Client: One glycine stands out on this target, a DUF1989 domain-containing protein: it lies in a strand, right beneath two aromatic rings of a 92-residue minibinder.

Target: MLLMREAWAESEVRPLAGPVAIKAGETGSIRVLRGQLLRITAAGEGAVASLFGFSLSDPAVWLSVHHTRVFSNSYLLGSGMRLVNNRRRPVMVLGKDSVKRHDLLLPASTSAWLAERGYQGEGCIESVKSELARLDMNVPKLPDPINLFMHVRLTREGDILPETNRTRPGDSITCRVVADTLFIVSACCTGIEGNDKPAPLKLSVAENLSAFGEE

Starting binder: SKEITITITRKNGKLSAKVEANEDFDAEKVESLINDILEDMLESGSKSAIDLIFSGDGEEVYDYLEDFLGIYLNDLFKENIVYFEIEDPDED

Structure prediction before any mutation:
């Protein structure tokens, strides 16, 4: 016997809020406490969820795609992977994932970039900033997102090749949150071919899988 | 509350779970669930997570497994006193 330790089992107190419905092109948010489960669900075909996270206790700490790549030595998401903050400390661990296609490389769209390319509507950066303003949140930097459900392939030659997004309504990814976090999730226009038709999302939080109606 | 011990054995690229309890408890059901989760992880999970499980020190692996298995076992953790035990049978 090398190690024996009691698993942490104490119930979290507040804020189990939700579900949060996010209309196509809009941004929503949800606070999730350590030990709770977060489920992000596609509510329309071709959905992309641009995921941001900010520590509830320290505004200088945020979910970091850059540090997540270094922490994991990978640009691919998979079950069991830990997503980390800018201090390389875990924020969440990935569980069930019915899509298995995500992007860790592409930045959030801007309104200017979208307009230059003939897209209508607000960029992801602007939409997320509006949500932060609605929450009266002041953050030192808006990091790059984790692009859940974005269908992009990286070739052996290093090319980033967008592919047709095959996400369907009801597809989801479930995570256990290990640090108290404000998540901000945008259903913005990505401006990325094959992934650029905004579709609605749903955010759900629960203490356990059975509350989601799962085994 | 019951006291439940989950023993995770690491050997030759394989993981197995054994579940024991100090009282009447359906240990076989929980053990089967954990082994299915671990098997699925080894087959299709994150390479970095698999590398951690086999190469990490016991406390680091303990912390990780608590977080990951907590996705599936949070009710068990809340309703019982649960201990994790990590074994490397060929290292002592």
């Amino acid at each position: 016997m090398l190690l024996m330790r009691e698993a942490w089992a104490e119930s979290e107190v507040r804020p189990l809020a939700g579900p949060v419905a996010i209309k196509a092109g809009e941004t929503g948010s949800i606070r999730v406490l350590r030990g709770q489960l977060l489920r992000i669900t596609a509510a329309g075909e071709g959905a992309v969820a641009s995921l941001f996270g900010f520590s509830l206790s320290d505004p200088a700490v945020w979910l970091s795609v850059h540090h997540t790549r270094v922490f994991s030595n990978s640009y691919l998401l998979g079950s069991g992977m830990r997503l980390v903050n800018n201090r390389r400390r875990p924020v969440m661990v990935l569980g069930k994932d019915s899509v298995k296609r995500h992007d860790l490389l592409l930045p959030a769209s801007t309104s200017a970039w979208l307009a230059e390319r003939g897209y209508q509507g607000e960029g992801c950066i602007e939409s997320v900033k509006s949500e932060l303003a609605r929450l009266d949140m002041n953050v030192p930097k808006l990091p790059d997102p984790i692009n859940l459900f974005m269908h992009v392939r990286l070739t052996r030659e290093g090319d980033i090749l967008p592919e047709t997004n095959r996400t369907r309504p009801g597809d989801s990814i479930t995570c256990r949150v290990v640090a108290d976090t404000l998540f901000i999730v945008s259903a913005c226009c990505t401006g990325i071919e094959g992934n650029d038709k905004p579709a609605p999302l749903k955010l759900s939080v629960a203490e356990n899988l059975s509350a989601f109606g799962e085994e | 509350s019951k006291e439940i011990t989950i023993t995770i054995t690491r050997k030759n690229g394989k993981l197995s779970a054994k579940v024991e309890a100090n009282e009447d408890f359906d240990a076989e059901k929980v053990e089967s669930l954990i082994n299915d989760i671990l098997e699925d992880m080894l087959e299709s999970g994150s390479k970095s997570a698999i590398d951690l499980i086999f190469s990490g020190d016991g406390e680091e692996v303990y912390d990780y497994l608590e977080d990951f298995l907590g996705i599936y076992l949070n009710d068990l953790f809340k309703e019982n006193i649960v201990y994790f035990e990590i074994e490397d049978p060929d290292e002592d």

Consultant: That is target G80, whose lack of a side chain lets binder Y64 and F68 approach the backbone. All structures and binding outcomes here come from computation, not from measurement.

Client: Each step mutates the best binder so far, the reference. What does Y to F at position 83, in strand 3, do?

Consultant: Predicted binding is unchanged, so the reference stays. Either ring rests on target M4, and phenylalanine also reaches target E6. The hydroxyl seems dispensable.

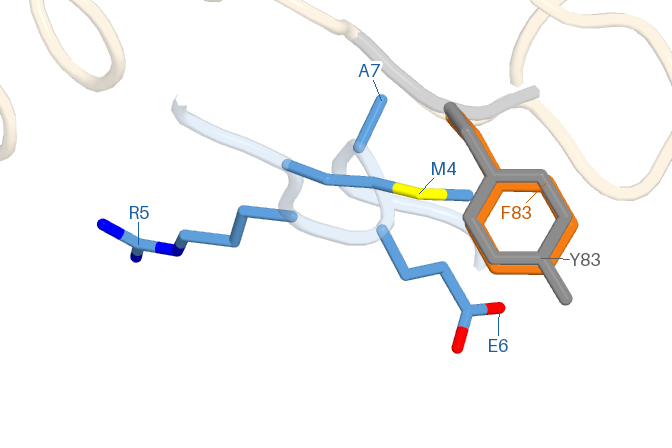
Y83F near target M4, R5, E6 and A7, with the old side chain gray, the new one orange and the target blue. Only one of the repeated predictions is pictured each time, with dashes for its possible hydrogen bonds; the text counts only contacts that most of the models share.

Client: And its neighbor, F to K at position 84?

Consultant: Predicted binding is improved, and this becomes the reference. Phenylalanine only grazes target L3, and lysine only grazes target L2, which explains little. Elsewhere, binder D40 gains a hydrogen bond to target S79 and a salt bridge with target K100, and binder S44 settles on target G78, though some other hydrogen bonds go. The benefit may be indirect.

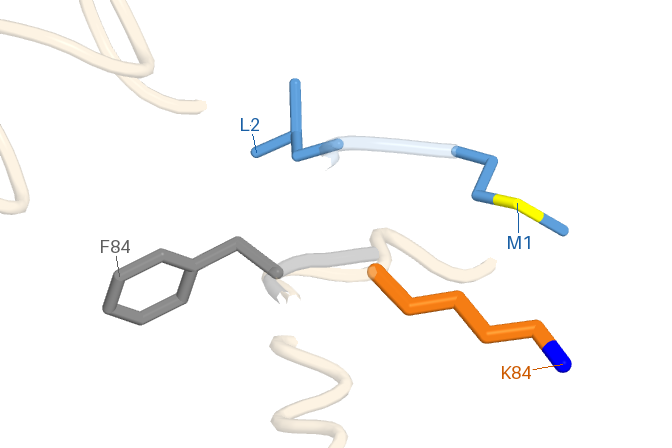
F84K beside target M1 and L2, with the old binder laid onto the new pose.

Client: What about N to S at position 80, in a binder loop?

Consultant: It leaves predicted binding unchanged and is not kept. Asparagine brushes target E6 and A7, while serine makes no lasting contact, so those touches probably contribute little.

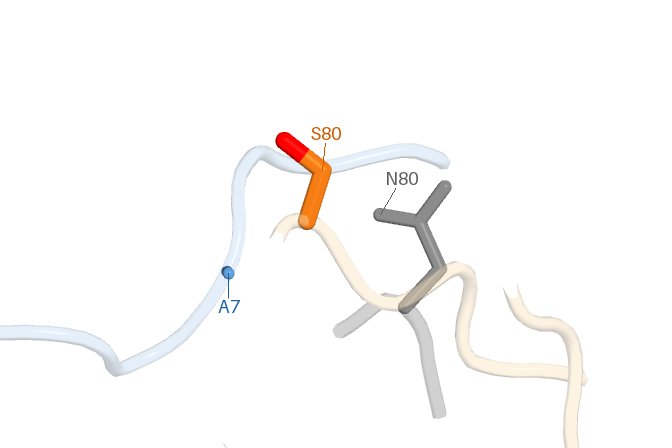
N80S near target A7, with the old binder laid onto the new pose.

Client: E to I at position 79, in helix 4?

Consultant: Predicted binding is greatly reduced. The glutamate hardly meets target W8 and isoleucine has no steady partner, yet the pose shifts, costing binder D40 and F68 their contacts with target S79. A β-branched, hydrophobic residue may suit this helix end poorly, but the local contacts don't explain the drop.

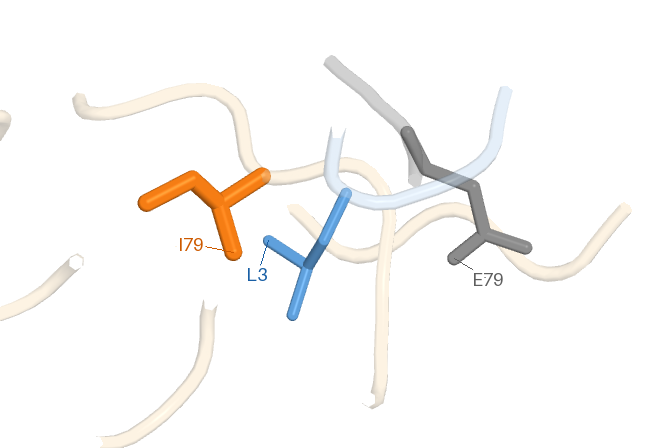
E79I with target L3, the old binder laid onto the new pose.

Client: M to H at position 41, in helix 1?

Consultant: This reduces predicted binding. Both residues sit at the fringe of target S79 and G80, but the pose moves. Despite new hydrogen bonds elsewhere, the contacts that binder D40 and S44 gained with K84 disappear. Flexible methionine may seat this helix better than a polar ring does.

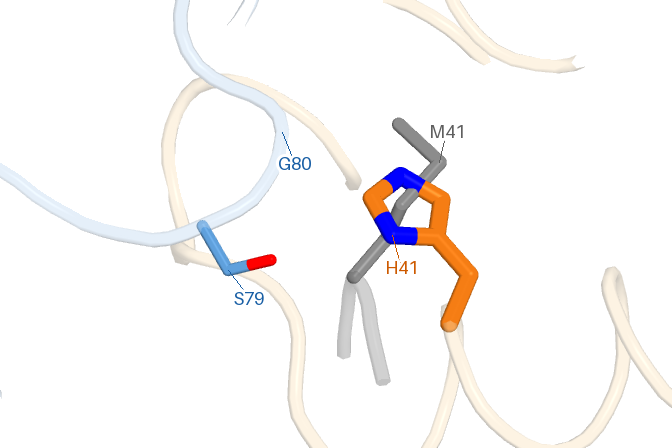
M41H beside target S79 and G80.

Client: Y to H at position 62, in helix 3?

Consultant: Predicted binding holds unchanged, and the reference stands. Tyrosine hydrogen-bonds to the backbone of target L3, whereas histidine just skims target M4. That bond appears expendable.

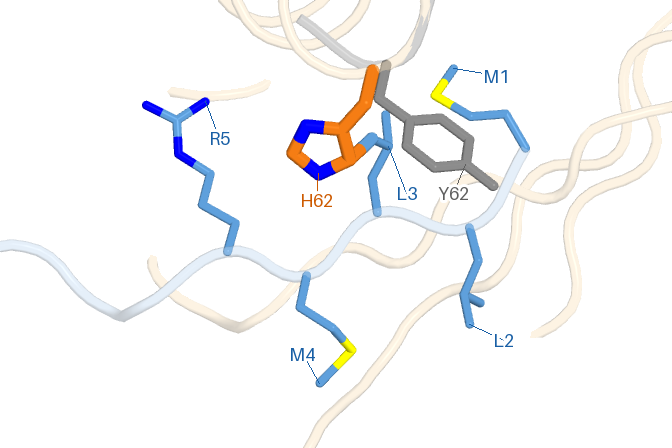
Y62H alongside target M1 through R5.

Client: Suppose that mutation comes with Y to G at position 72, also in helix 3, and E to R at position 79.

Consultant: Then predicted binding is sharply reduced. The binder takes a different pose, with none of these residues in steady contact. Binder Y72 had covered target G95 and L209 and hydrogen-bonded to the backbone of target K96; glycine offers no ring and tends to loosen helices. Since H62 alone is tolerated, suspicion falls on that loss and the charge reversal at 79, without separating them.

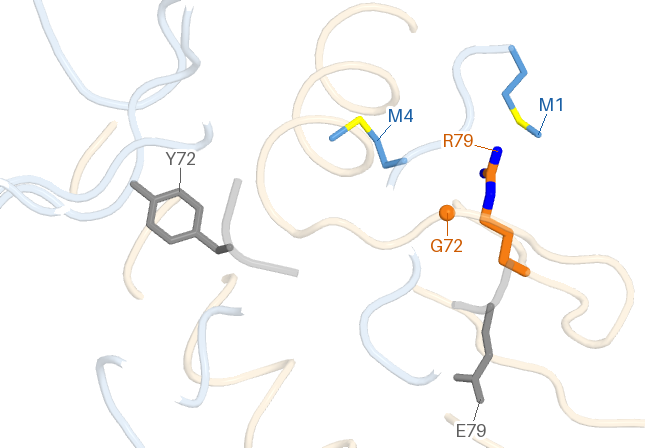
Y72G and E79R with target M1 and M4, the old binder laid onto the new pose.

Client: V to L at position 82, in strand 3?

Consultant: Predicted binding is heavily reduced. Valine only lightly touches target M4, and with leucine no reliable pose emerges. Perhaps a compact, β-branched residue supports this strand better, though the contacts can't tell us.

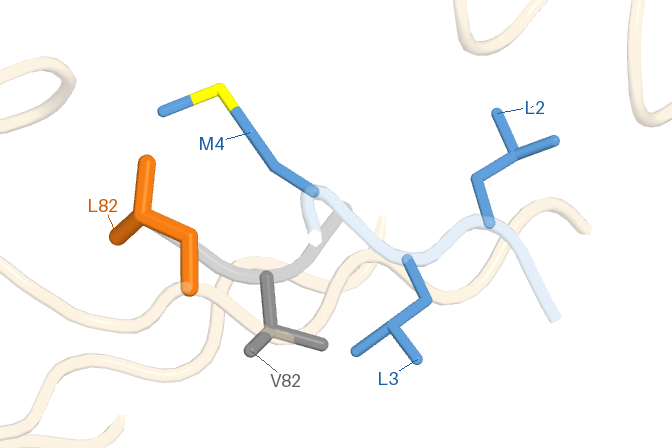
V82L near target L2, L3 and M4, with the variant laid onto the earlier pose.

Client: Now K to F at position 84 and E to T at position 85, in that strand, plus D to N at position 92, the C-terminus.

Consultant: Together they improve predicted binding and become the reference. Where lysine grazed target L2, the restored F84 lies against target L3 and pairs with its backbone. Binder T85 only brushes target M1 and L2, although glutamate had packed on L2; position 92 has no steady contact either way. Binder D63 and E66 gain salt bridges with target R5. Threonine favors strands and might help the pairing, but no single mutation can be credited.

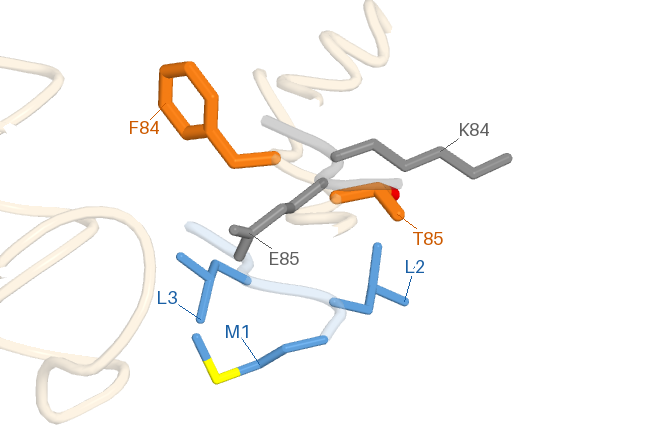
K84F and E85T beside target M1, L2 and L3.

Client: Next, S to N at loop position 46, V to Y at position 82 and F to I at position 84?

Consultant: Predicted binding is reduced. Binder N46 retains serine's hydrogen bond to the target S79 backbone and its packing on target M81. However, binder Y82 loses valine's slight contact with target M4 and R5, and binder I84 lets go of target L3. The strand mutations look likelier culprits, especially as leucine at 82 also fares poorly.

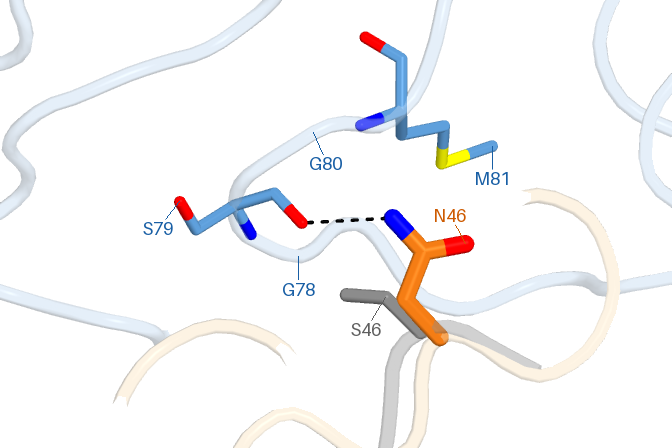
S46N against target G78, S79, G80 and M81.

Client: Y to Q at position 64 and D to E at position 67, both in helix 3, with I to A at position 86 in strand 3?

Consultant: Predicted binding is much reduced. Binder Q64 still meets target R82 but gives up tyrosine's packing and hydrogen bond at target G80. Binder E67 stays on target V178 and forms a salt bridge with R82, while binder E60 loses its own. Binder A86 drops isoleucine's pairing with target M1. Uncovering the glycine plausibly hurts, although these effects are entangled.

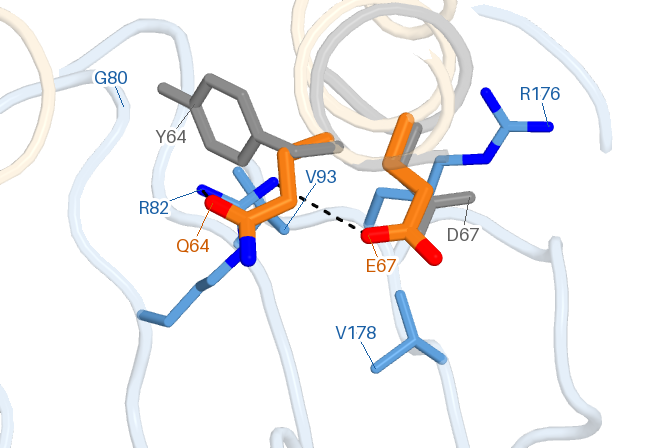
D67E and Y64Q among target G80, R82, V93, R176 and V178.

Client: D to H at position 40 in helix 1, E to Q at position 66 in helix 3, and K to Y at position 78 in helix 4?

Consultant: The combination greatly reduces predicted binding. Removing the acids breaks binder D40's salt bridge with target K100 and binder E66's with target R5. Binder H40 instead touches target S79 and the target D97 backbone, while binder Q66 and Y78 lean on target W8, which lysine scarcely reached. The new contacts apparently cannot replace the charge pairing.

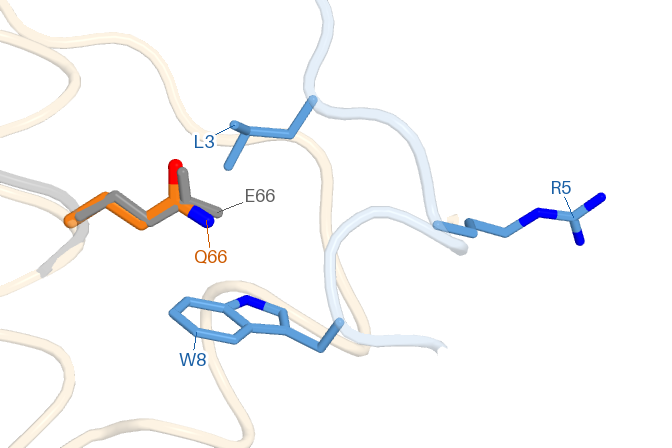
E66Q near target L3, R5 and W8.

Client: N to I at position 74, in helix 4?

Consultant: Predicted binding comes out unchanged, so asparagine stays. Both residues make glancing contact with target R176 and E207, and isoleucine adds target N208. Polarity seems to matter little at this edge.

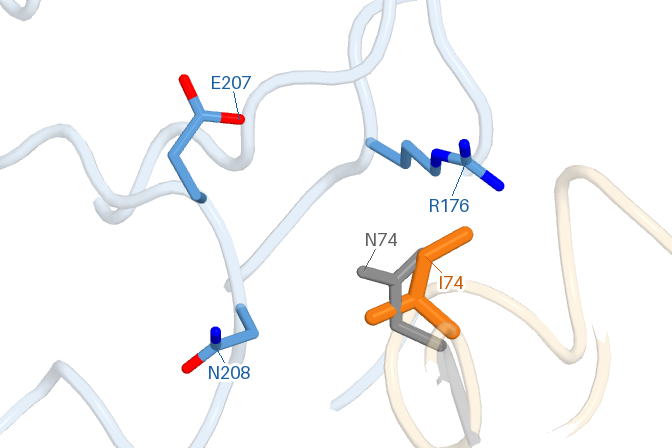
N74I near target R176, E207 and N208.

Client: I to V at position 86?

Consultant: Predicted binding is unchanged, and the reference remains. The pose shifts, valine loses the packing and backbone pairing with target M1, and binder Y62 leaves target L3, M4 and R5. This suggests the M1 contact is optional, and weakens the case against A86 earlier.

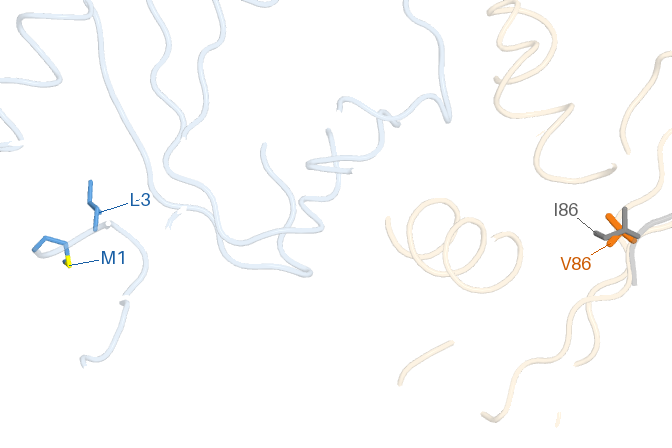
I86V beside target M1 and L3.

Client: S to Y at position 44 in helix 1, E to D at position 60 in helix 3, and K to L at position 78?

Consultant: Here predicted binding is reduced. Binder S44 sat against target G78; tyrosine moves onto target K100, and binder D40 and S46 lose their hydrogen bonds to target S79. Binder D60 preserves the salt bridge with target R82, and binder L78 loses only a faint touch on target W8. Crowding at 44 is a plausible cause, but it isn't isolated.

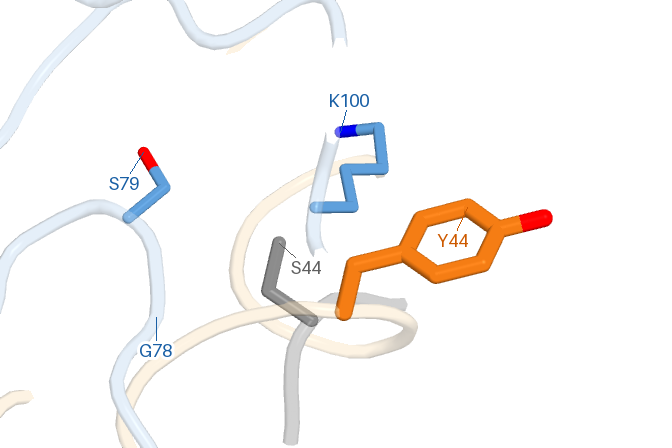
S44Y beside target G78, S79 and K100.

Client: F to W at position 68, in helix 3?

Consultant: Predicted binding is strongly reduced. Phenylalanine spans target S79, G80 and V93, whereas tryptophan keeps G80 and V93 but misses S79. Binder D40 also loses its bond to S79, and binder I71 leaves target L37. The larger ring probably wedges the surfaces apart.

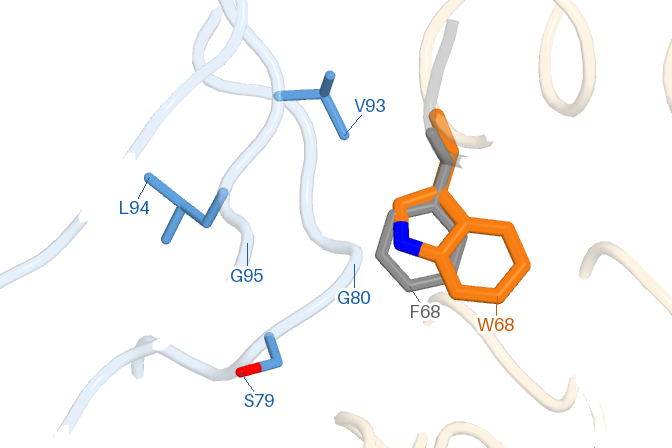
F68W among target S79, G80, V93, L94 and G95.

Client: Which design is best overall?

Consultant: The one carrying F84, T85 and N92. Its predicted binding is greatly improved over the start, with a confidently modelled interface. Because position 84 reverts, only E to T at 85 and D to N at 92 remain as differences.

Final binder: SKEITITITRKNGKLSAKVEANEDFDAEKVESLINDILEDMLESGSKSAIDLIFSGDGEEVYDYLEDFLGIYLNDLFKENIVYFTIEDPDEN

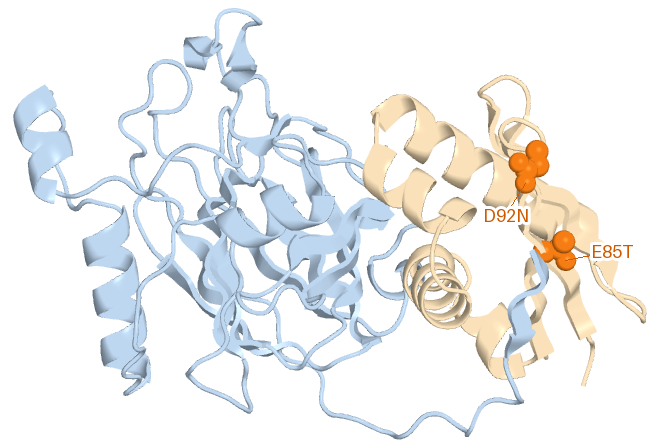
The final complex, target pale blue and binder pale orange, with side chains that differ from the start as orange spheres.

Client: So what does this target want?

Consultant: The predictions favor phenylalanine, rather than tryptophan, at binder position 68, over target G80 and V93. With less certainty, since these changed only in combinations, they favor tyrosines at binder 64 and 72, acids at 40 and 66 facing target K100 and R5, and a small residue at 44 against target G78. In the best design, the binder strand also pairs with target L3 through F84.

Binder positions 62, 74, 80, 83 and 86 each tolerate a substitution. The predictions argue against enlarging binder V82 or replacing binder M41 or E79, even though all three scarcely touch the target.